# Minibinder mutations against a Sphingobium DUF3168 protein

Target, a DUF3168 domain-containing protein from Sphingobium (possibly just one domain): MDSAFYSALKSFTGSAKVYPVLAPDDAVAPMVVYQRTSTQRDLTIDGLSGLVSASYRIDIYATSLKAAQSLSDTVVIGLSQHKEAPINYITIDNEFDGSDLSGDPKLFRMIVEVTAHFNL

Starting 70-residue minibinder: QSIGDWNEEQFDDYHRYLYEAYQRELDEVEALGLLSEKQREFLRNFAKEPYDLKVDALNRARRRARRRRQ

The two are predicted to dock like this:
């Protein structure tokens, strides 16, 4: 299931590298980091299908805010339209600027939170 | 981020945190009624996937931090 989400995400990220959980310290922007943050299970299973959902946090890094926003928009549009098995559909729960201006070489960051819906 | 500066105890603590969270999810899966054996096995694997990915990432970070300390 996480591999299906990775494949969907990678199809919308162009040349940006996509890393699960943690990027290497020497990773180069533009880059995308994702991780599953929660799981919801429908306790009412009526033999047709068990509904399962996984929530993901997606961190999109770039060297300018405009580039981070542009890549984020592409990802949001692509994921919101993605309905290929085993994923039934993806909802966009939240998106916001999460840039950390206090630190290292400046990397702008957009954060996108989504929920992918599956059947058992 | 700051994970590159972690010592071994910090890596061990975080691995224990990941393991305990995974075990709690497995406990929830085993407590569910109204599931076939196939559905239950799917949910066990579904819980395991992110744990394995997080442990793999943690181990990569641990090896890098060890090299930096040498």
């Amino acid at each position: 299931m996480d591999s299906a989400f990775y494949s969907a995400l990678k199809s919308f990220t162009g040349s940006a590298k996509v890393y699960p959980v943690l990027a290497p310290d020497d990773a180069v922007a533009p880059m995308v980091v994702y991780q599953r943050t929660s799981t919801q299970r429908d306790l009412t299973i009526d033999g047709l299908s068990g509904l399962v959902s996984a929530s993901y946090r997606i961190d999109i890094y770039a060297t300018s805010l405009k580039a981070a926003q542009s890549l984020s928009d592409t990802v949001v549009i692509g994921l919101s339209q993605h309905k290929e098995a085993p994923i039934n559909y993806i909802t966009i729960d939240n998106e916001f600027d999460g840039s950390d201006l206090s630190g290292d070489p400046k990397l702008f960051r957009m954060i996108v939170e989504v929920t992918a819906h599956f059947n058992l | 981020q700051s994970i590159g500066d972690w010592n071994e105890e910090q890596f061990d603590d975080y691995h224990r945190y990941l393991y305990e969270a995974y075990q709690r999810e497995l406990d929830e899966v085993e407590a569910l009624g109204l599931l076939s054996e196939k559905q239950r096995e799917f949910l066990r694997n579904f819980a395991k996937e992110p744990y394995d990915l997080k442990v793999d990432a943690l181990n990569r970070a641990r090896r890098r931090a060890r090299r930096r300390r040498q």

The site spanned the target's strand residues Arg36, Thr39, Arg41, Val52 and Phe118, its two termini, and the stretch from Pro20 to Asp25. The binder laid helix 2 across this surface, with helix 1 and the connecting loop at one edge. All structures and binding changes here are a model's predictions, not laboratory observations. Every mutation was made in the binder, on the best design so far, called the baseline.

## The middle of helix 2 and the helix 1 edge

The first design combined E49H and A57F. Glu49 had hydrogen-bonded to the backbone of target Met1 and Asp2, despite sharing Asp2's charge, and Ala57 had rested on target Val21. The pair ranked far worse, and no reliable binding pose emerged. Lost hydrogen bonds or crowding by phenylalanine could each have been responsible.

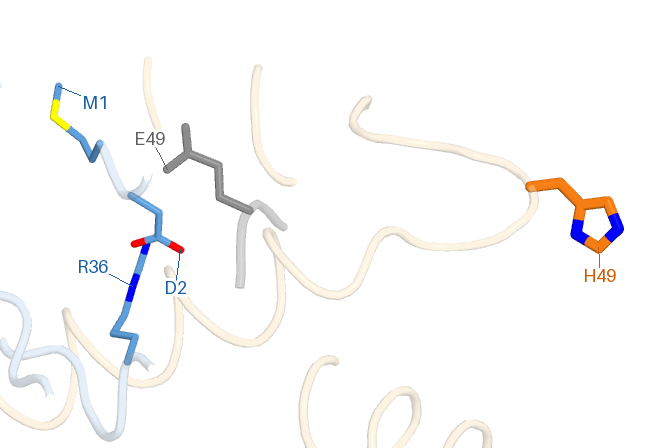
E49H overlaid on the earlier pose near target Met1, Asp2 and Arg36, with the old side chain gray, the new one orange and target residues blue. The close-ups each come from a single predicted structure, whose polar contacts are dashed; the discussion ignores those that don't recur across predictions.

P50D replaced a proline that lay against target Arg36. It ranked worse, and its placement was uncertain. Aspartate might in principle pair with arginine, but proline's nonpolar ring or backbone constraint may have mattered more.

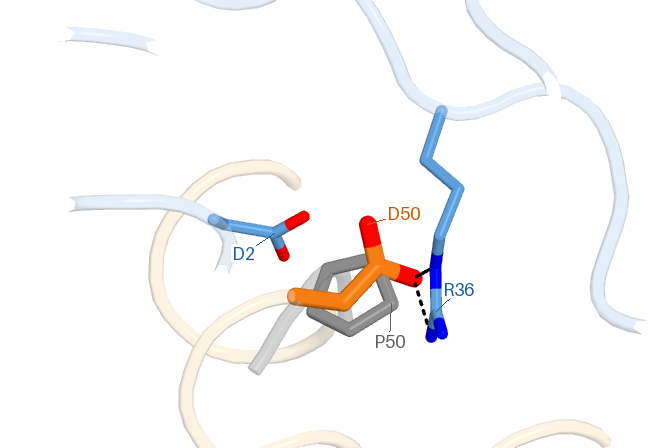
P50D beside target Asp2 and Arg36.

Phe42 had leaned on target Met1 and Leu120, and F42T was predicted to be strongly deleterious. The model could not settle on a complex, probably because threonine was too small to cover that hydrophobic patch.

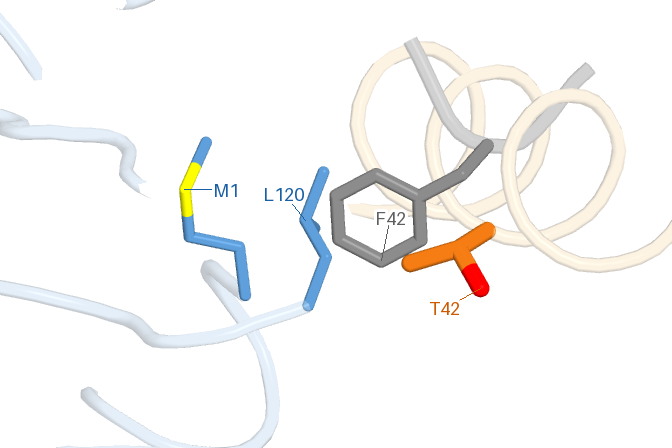
F42T with target Met1 and Leu120.

On helix 1, E25V removed a glutamate salt-bridged to target Arg41. This design ranked far worse and had no dependable pose. Valine cannot complement arginine's charge, a plausible source of the loss.

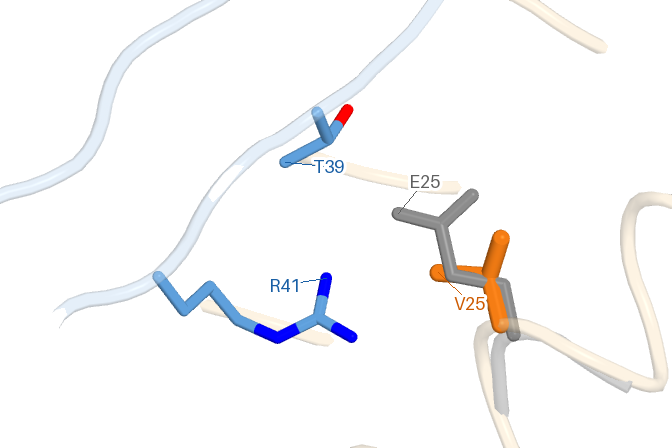
E25V overlaid on the earlier pose near target Thr39 and Arg41.

## The Asp25 and Arg41 contacts

R64Q and R68T came together. Arg64 had formed a salt bridge with target Asp25, while Arg68 had no lasting partner. The design ranked better and became the baseline. Gln64 hydrogen-bonded to Asp25 and lay against it, Thr68 stayed clear of the target, and binder Ala57 picked up target Leu22. A neutral donor apparently sufficed at Asp25, though neither mutation can be credited alone.

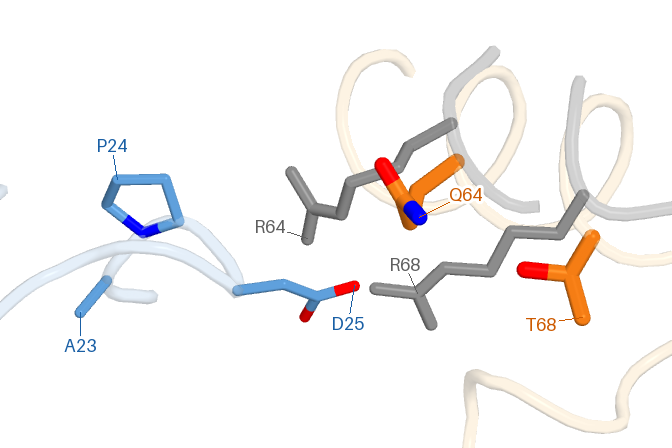
R64Q and R68T with target Ala23, Pro24 and Asp25.

E28D shortened the other glutamate paired with target Arg41. The prediction was strongly deleterious, leaving the docking unresolved. Since the charge was preserved, reach was a likely problem, as was aspartate's weaker preference for helices.

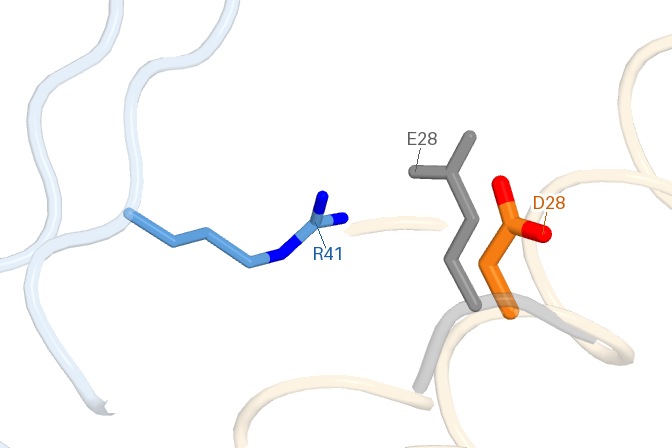
E28D next to target Arg41.

## Around target Leu120 and Arg36

F42L put an aliphatic side chain in place of the ring touching target Met1 and Leu120. It ranked far worse, with no trustworthy pose. Being hydrophobic was seemingly not enough here without size or a flat face.

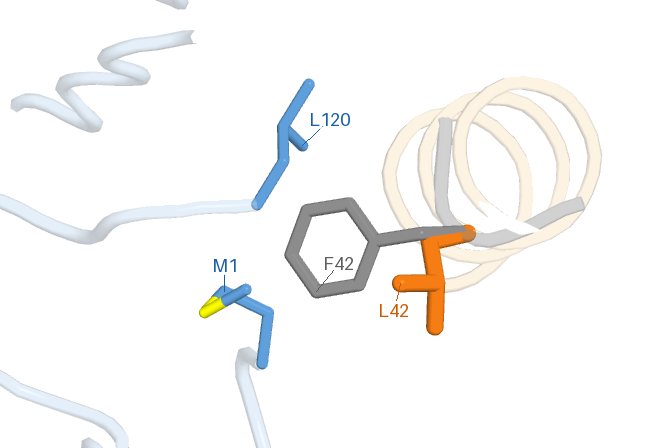
F42L with target Met1 and Leu120.

F42W exchanged that same ring for an indole. It was predicted to be beneficial and was carried forward. Trp42 kept target Leu120 and reached Val52 and Phe118 in place of Met1, while binder Val29 gained contact with target Arg41. Binder Phe46 also left Met1, and Glu49 lost its backbone hydrogen bonds to the target's N-terminus. Fuller coverage of the hydrophobic patch probably outweighed those losses.

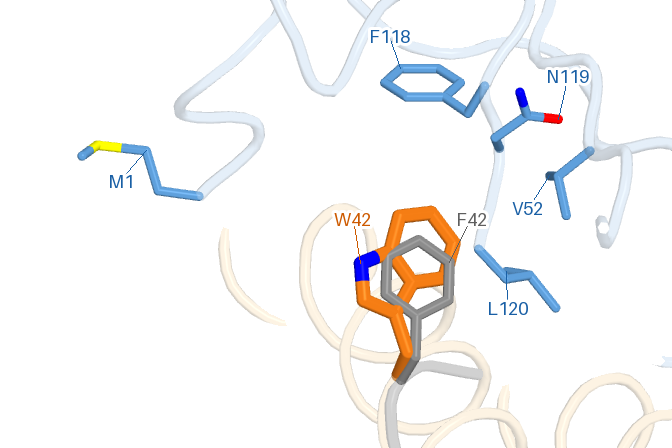
F42W among target Met1, Val52, Phe118 and Leu120.

In the new baseline, Glu49 touched target Met1, sat near Asp2 and formed a salt bridge with Arg36. E49K reversed its charge and ranked far worse. No clear pose remained, and repulsion from Arg36 may have outweighed any attraction to Asp2.

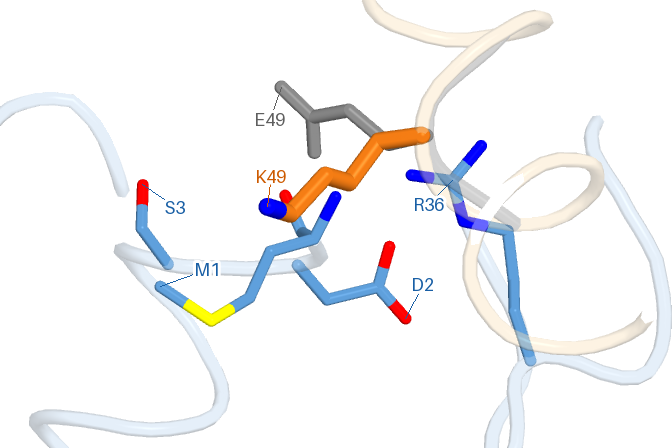
E49K overlaid on the earlier pose near target Met1, Asp2, Ser3 and Arg36.

W42A stripped away the indole that covered target Val52, Phe118 and Leu120. The model rated this strongly deleterious and could not place the binder reliably. A methyl group presumably left the patch bare.

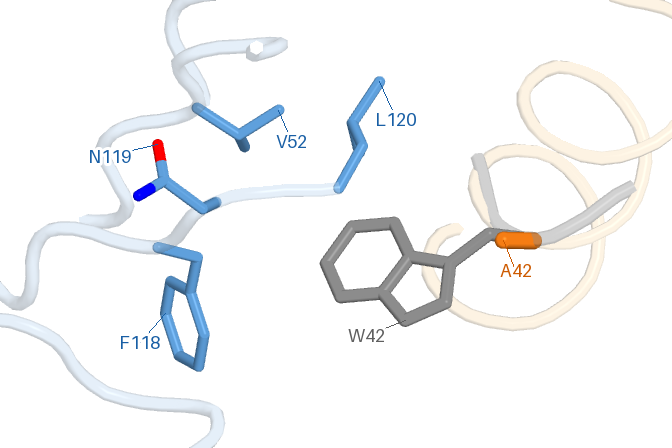
W42A overlaid on the earlier pose near target Val52, Phe118 and Leu120.

L35R changed a loop leucine that had no consistent target contact at this stage. It was predicted to be neutral, so Leu35 stayed. Arg35 only grazed target Ile45, and binder Leu32 lost touch with target Leu43. A flexible side chain could probably be accommodated at this rim without adding much.

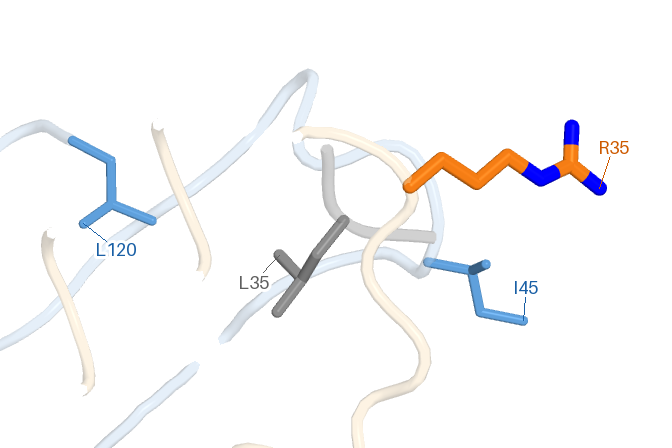
L35R with target Ile45 and Leu120.

Phe46 sat against target Arg36, Thr39, Val52, Ala54 and Phe118, with a backbone hydrogen bond to Arg36. F46D ranked far worse, and the complex became ill-defined. A small charged group was likely a poor substitute for a ring in this largely nonpolar seat.

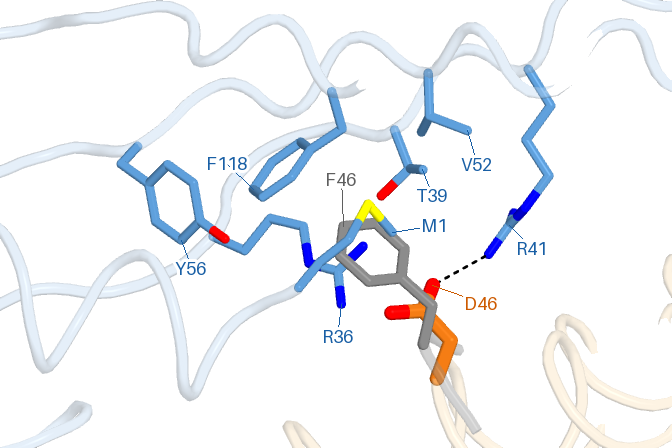
F46D among target Arg36, Thr39, Val52 and Phe118.

W42N put a small amide where tryptophan had met target Val52, Phe118 and Leu120. It too ranked far worse. Asn42 held no stable contact, and binder Phe46 slipped off target Ala54. Phe46 and Glu49 regained their earlier contacts with the target's N-terminus, but these apparently could not replace the aromatic packing.

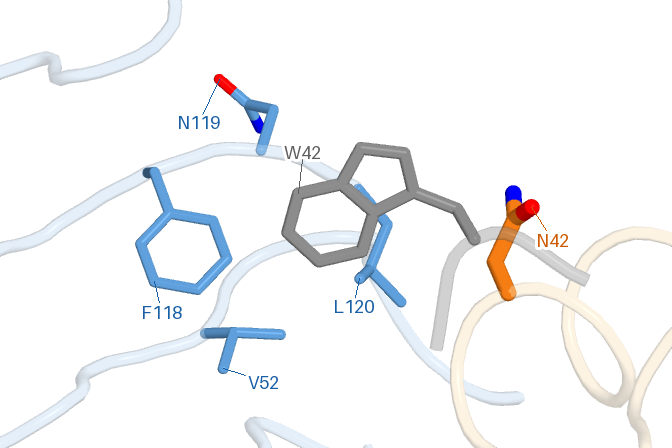
W42N with target Val52, Phe118 and Leu120.

## Along the target's Val21 to Asp25 loop

R60M replaced an arginine hydrogen-bonded to the backbone of target Leu22. The design ranked better and took over as the baseline. Met60 nestled against Leu22 and Pro24, and binder Ala57 recovered its intermittent contact with Leu22. Those nonpolar side chains probably suited a flexible hydrophobic partner better than a charged one.

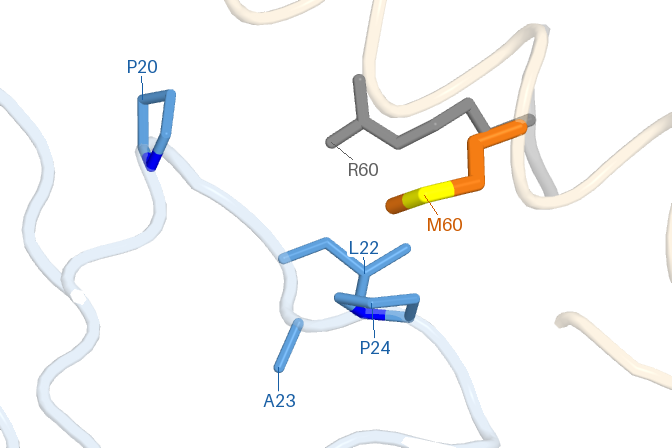
R60M beside target Leu22, Ala23 and Pro24.

L43H was paired with A57L. Binder Leu43 had pressed on target Arg41 and Leu120, and Ala57 on target Val21 and Leu22. Together they were predicted to be strongly deleterious, without a credible pose. Histidine may have been too polar or leucine too bulky. Both designs that enlarged Ala57 carried a second mutation, so its tolerance remained unknown.

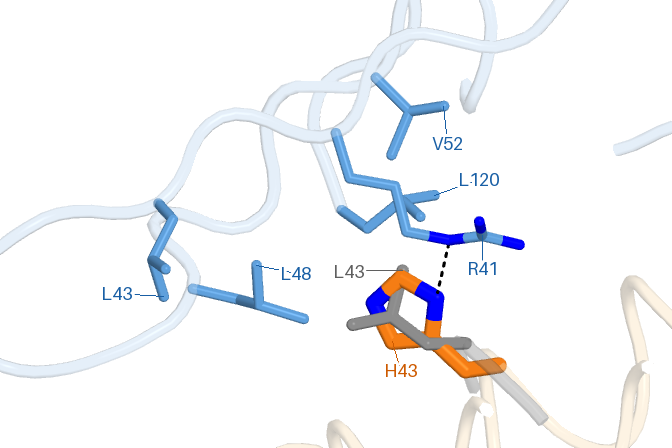
L43H with target Arg41, Leu43, Val52 and Leu120.

K54S trimmed a lysine that now lay on target Val21. The ranking was essentially unchanged, and Lys54 was retained. Ser54 just brushed Val21, binder Ala57 lost target Leu22, and binder Gln64 gained a hydrogen bond to the backbone of target Asp25. These small shifts may have offset one another.

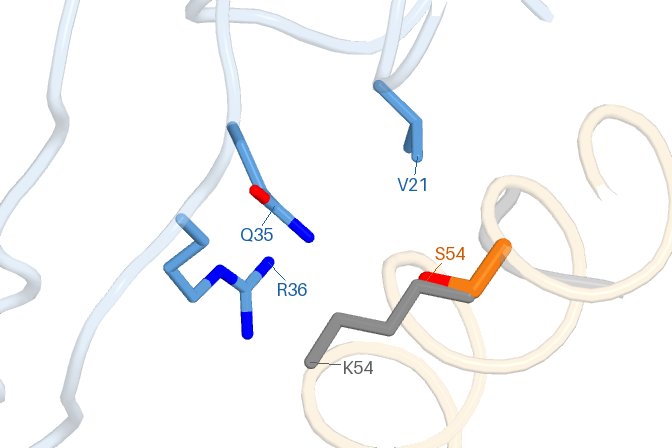
K54S near target Val21, Gln35 and Arg36.

## The binder's loop and the first half of helix 2

By now binder Leu35 touched target Leu43. L35I ranked far worse, with the binding mode left in doubt. The contacts did not explain this, given that arginine had been tolerated on an earlier baseline. Isoleucine's branching near the backbone may have disturbed the loop.

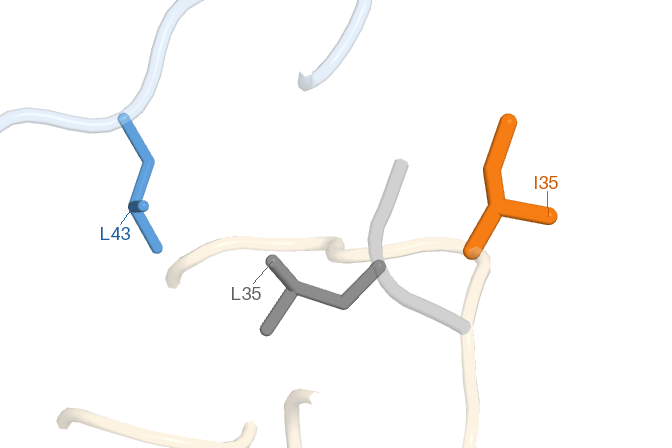
L35I overlaid on the earlier pose near target Leu43.

Q39I replaced a glutamine resting on target Leu120. The predicted effect was strongly deleterious, and no firm pose was found. Added hydrophobicity might seem to suit a leucine partner, but the branched shape perhaps fitted poorly.

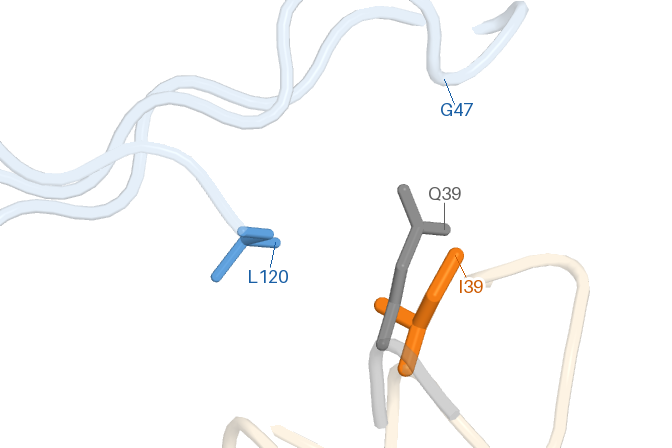
Q39I overlaid on the earlier pose near target Gly47 and Leu120.

F46I kept a hydrophobic side chain where the ring had contacted target Arg36, Thr39, Val52, Ala54 and Phe118. It ranked far worse and could not be docked with certainty. Together with F46D, this suggested a need for phenylalanine's breadth and flatness.

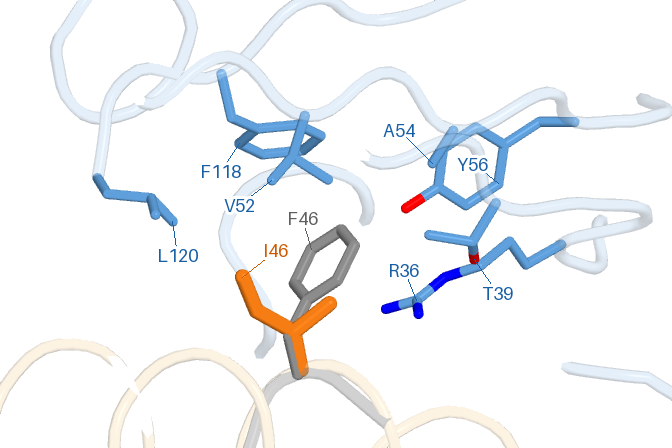
F46I overlaid on the earlier pose near target Arg36, Thr39, Val52, Ala54 and Phe118.

## The whole interface

The best design carried F42W, R60M, R64Q and R68T. It ranked far better than the start, with a confidently predicted interface.

Final sequence: QSIGDWNEEQFDDYHRYLYEAYQRELDEVEALGLLSEKQREWLRNFAKEPYDLKVDALNMARRQARRTRQ

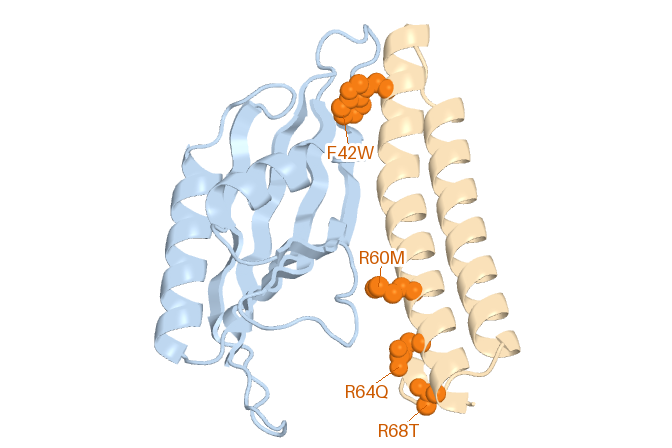
The final complex, with the target pale blue, the binder pale orange and side chains that differ from the start as orange spheres.

The predictions favored an aromatic center: binder Trp42 over target Val52, Phe118 and Leu120, and binder Phe46 between target Arg36, Thr39, Val52 and Phe118. Smaller side chains at either position ranked far worse, even hydrophobic ones.

Around that center, they favored binder Glu25 and Glu28 facing target Arg41, and binder Glu49 and Pro50 at target Arg36. At the far end, the preferred arrangement was nonpolar Met60 on target Leu22 and Pro24, with Gln64 at target Asp25, although Gln64 was only tested alongside Thr68.

The changes to avoid were removing, shortening or reversing those acidic side chains, aspartate at binder position 50, and isoleucine at 35 or 39. Binder Leu43 and Ala57 were safest left alone on the evidence of paired mutations, while Arg35 and Ser54 were tolerated without predicted gain.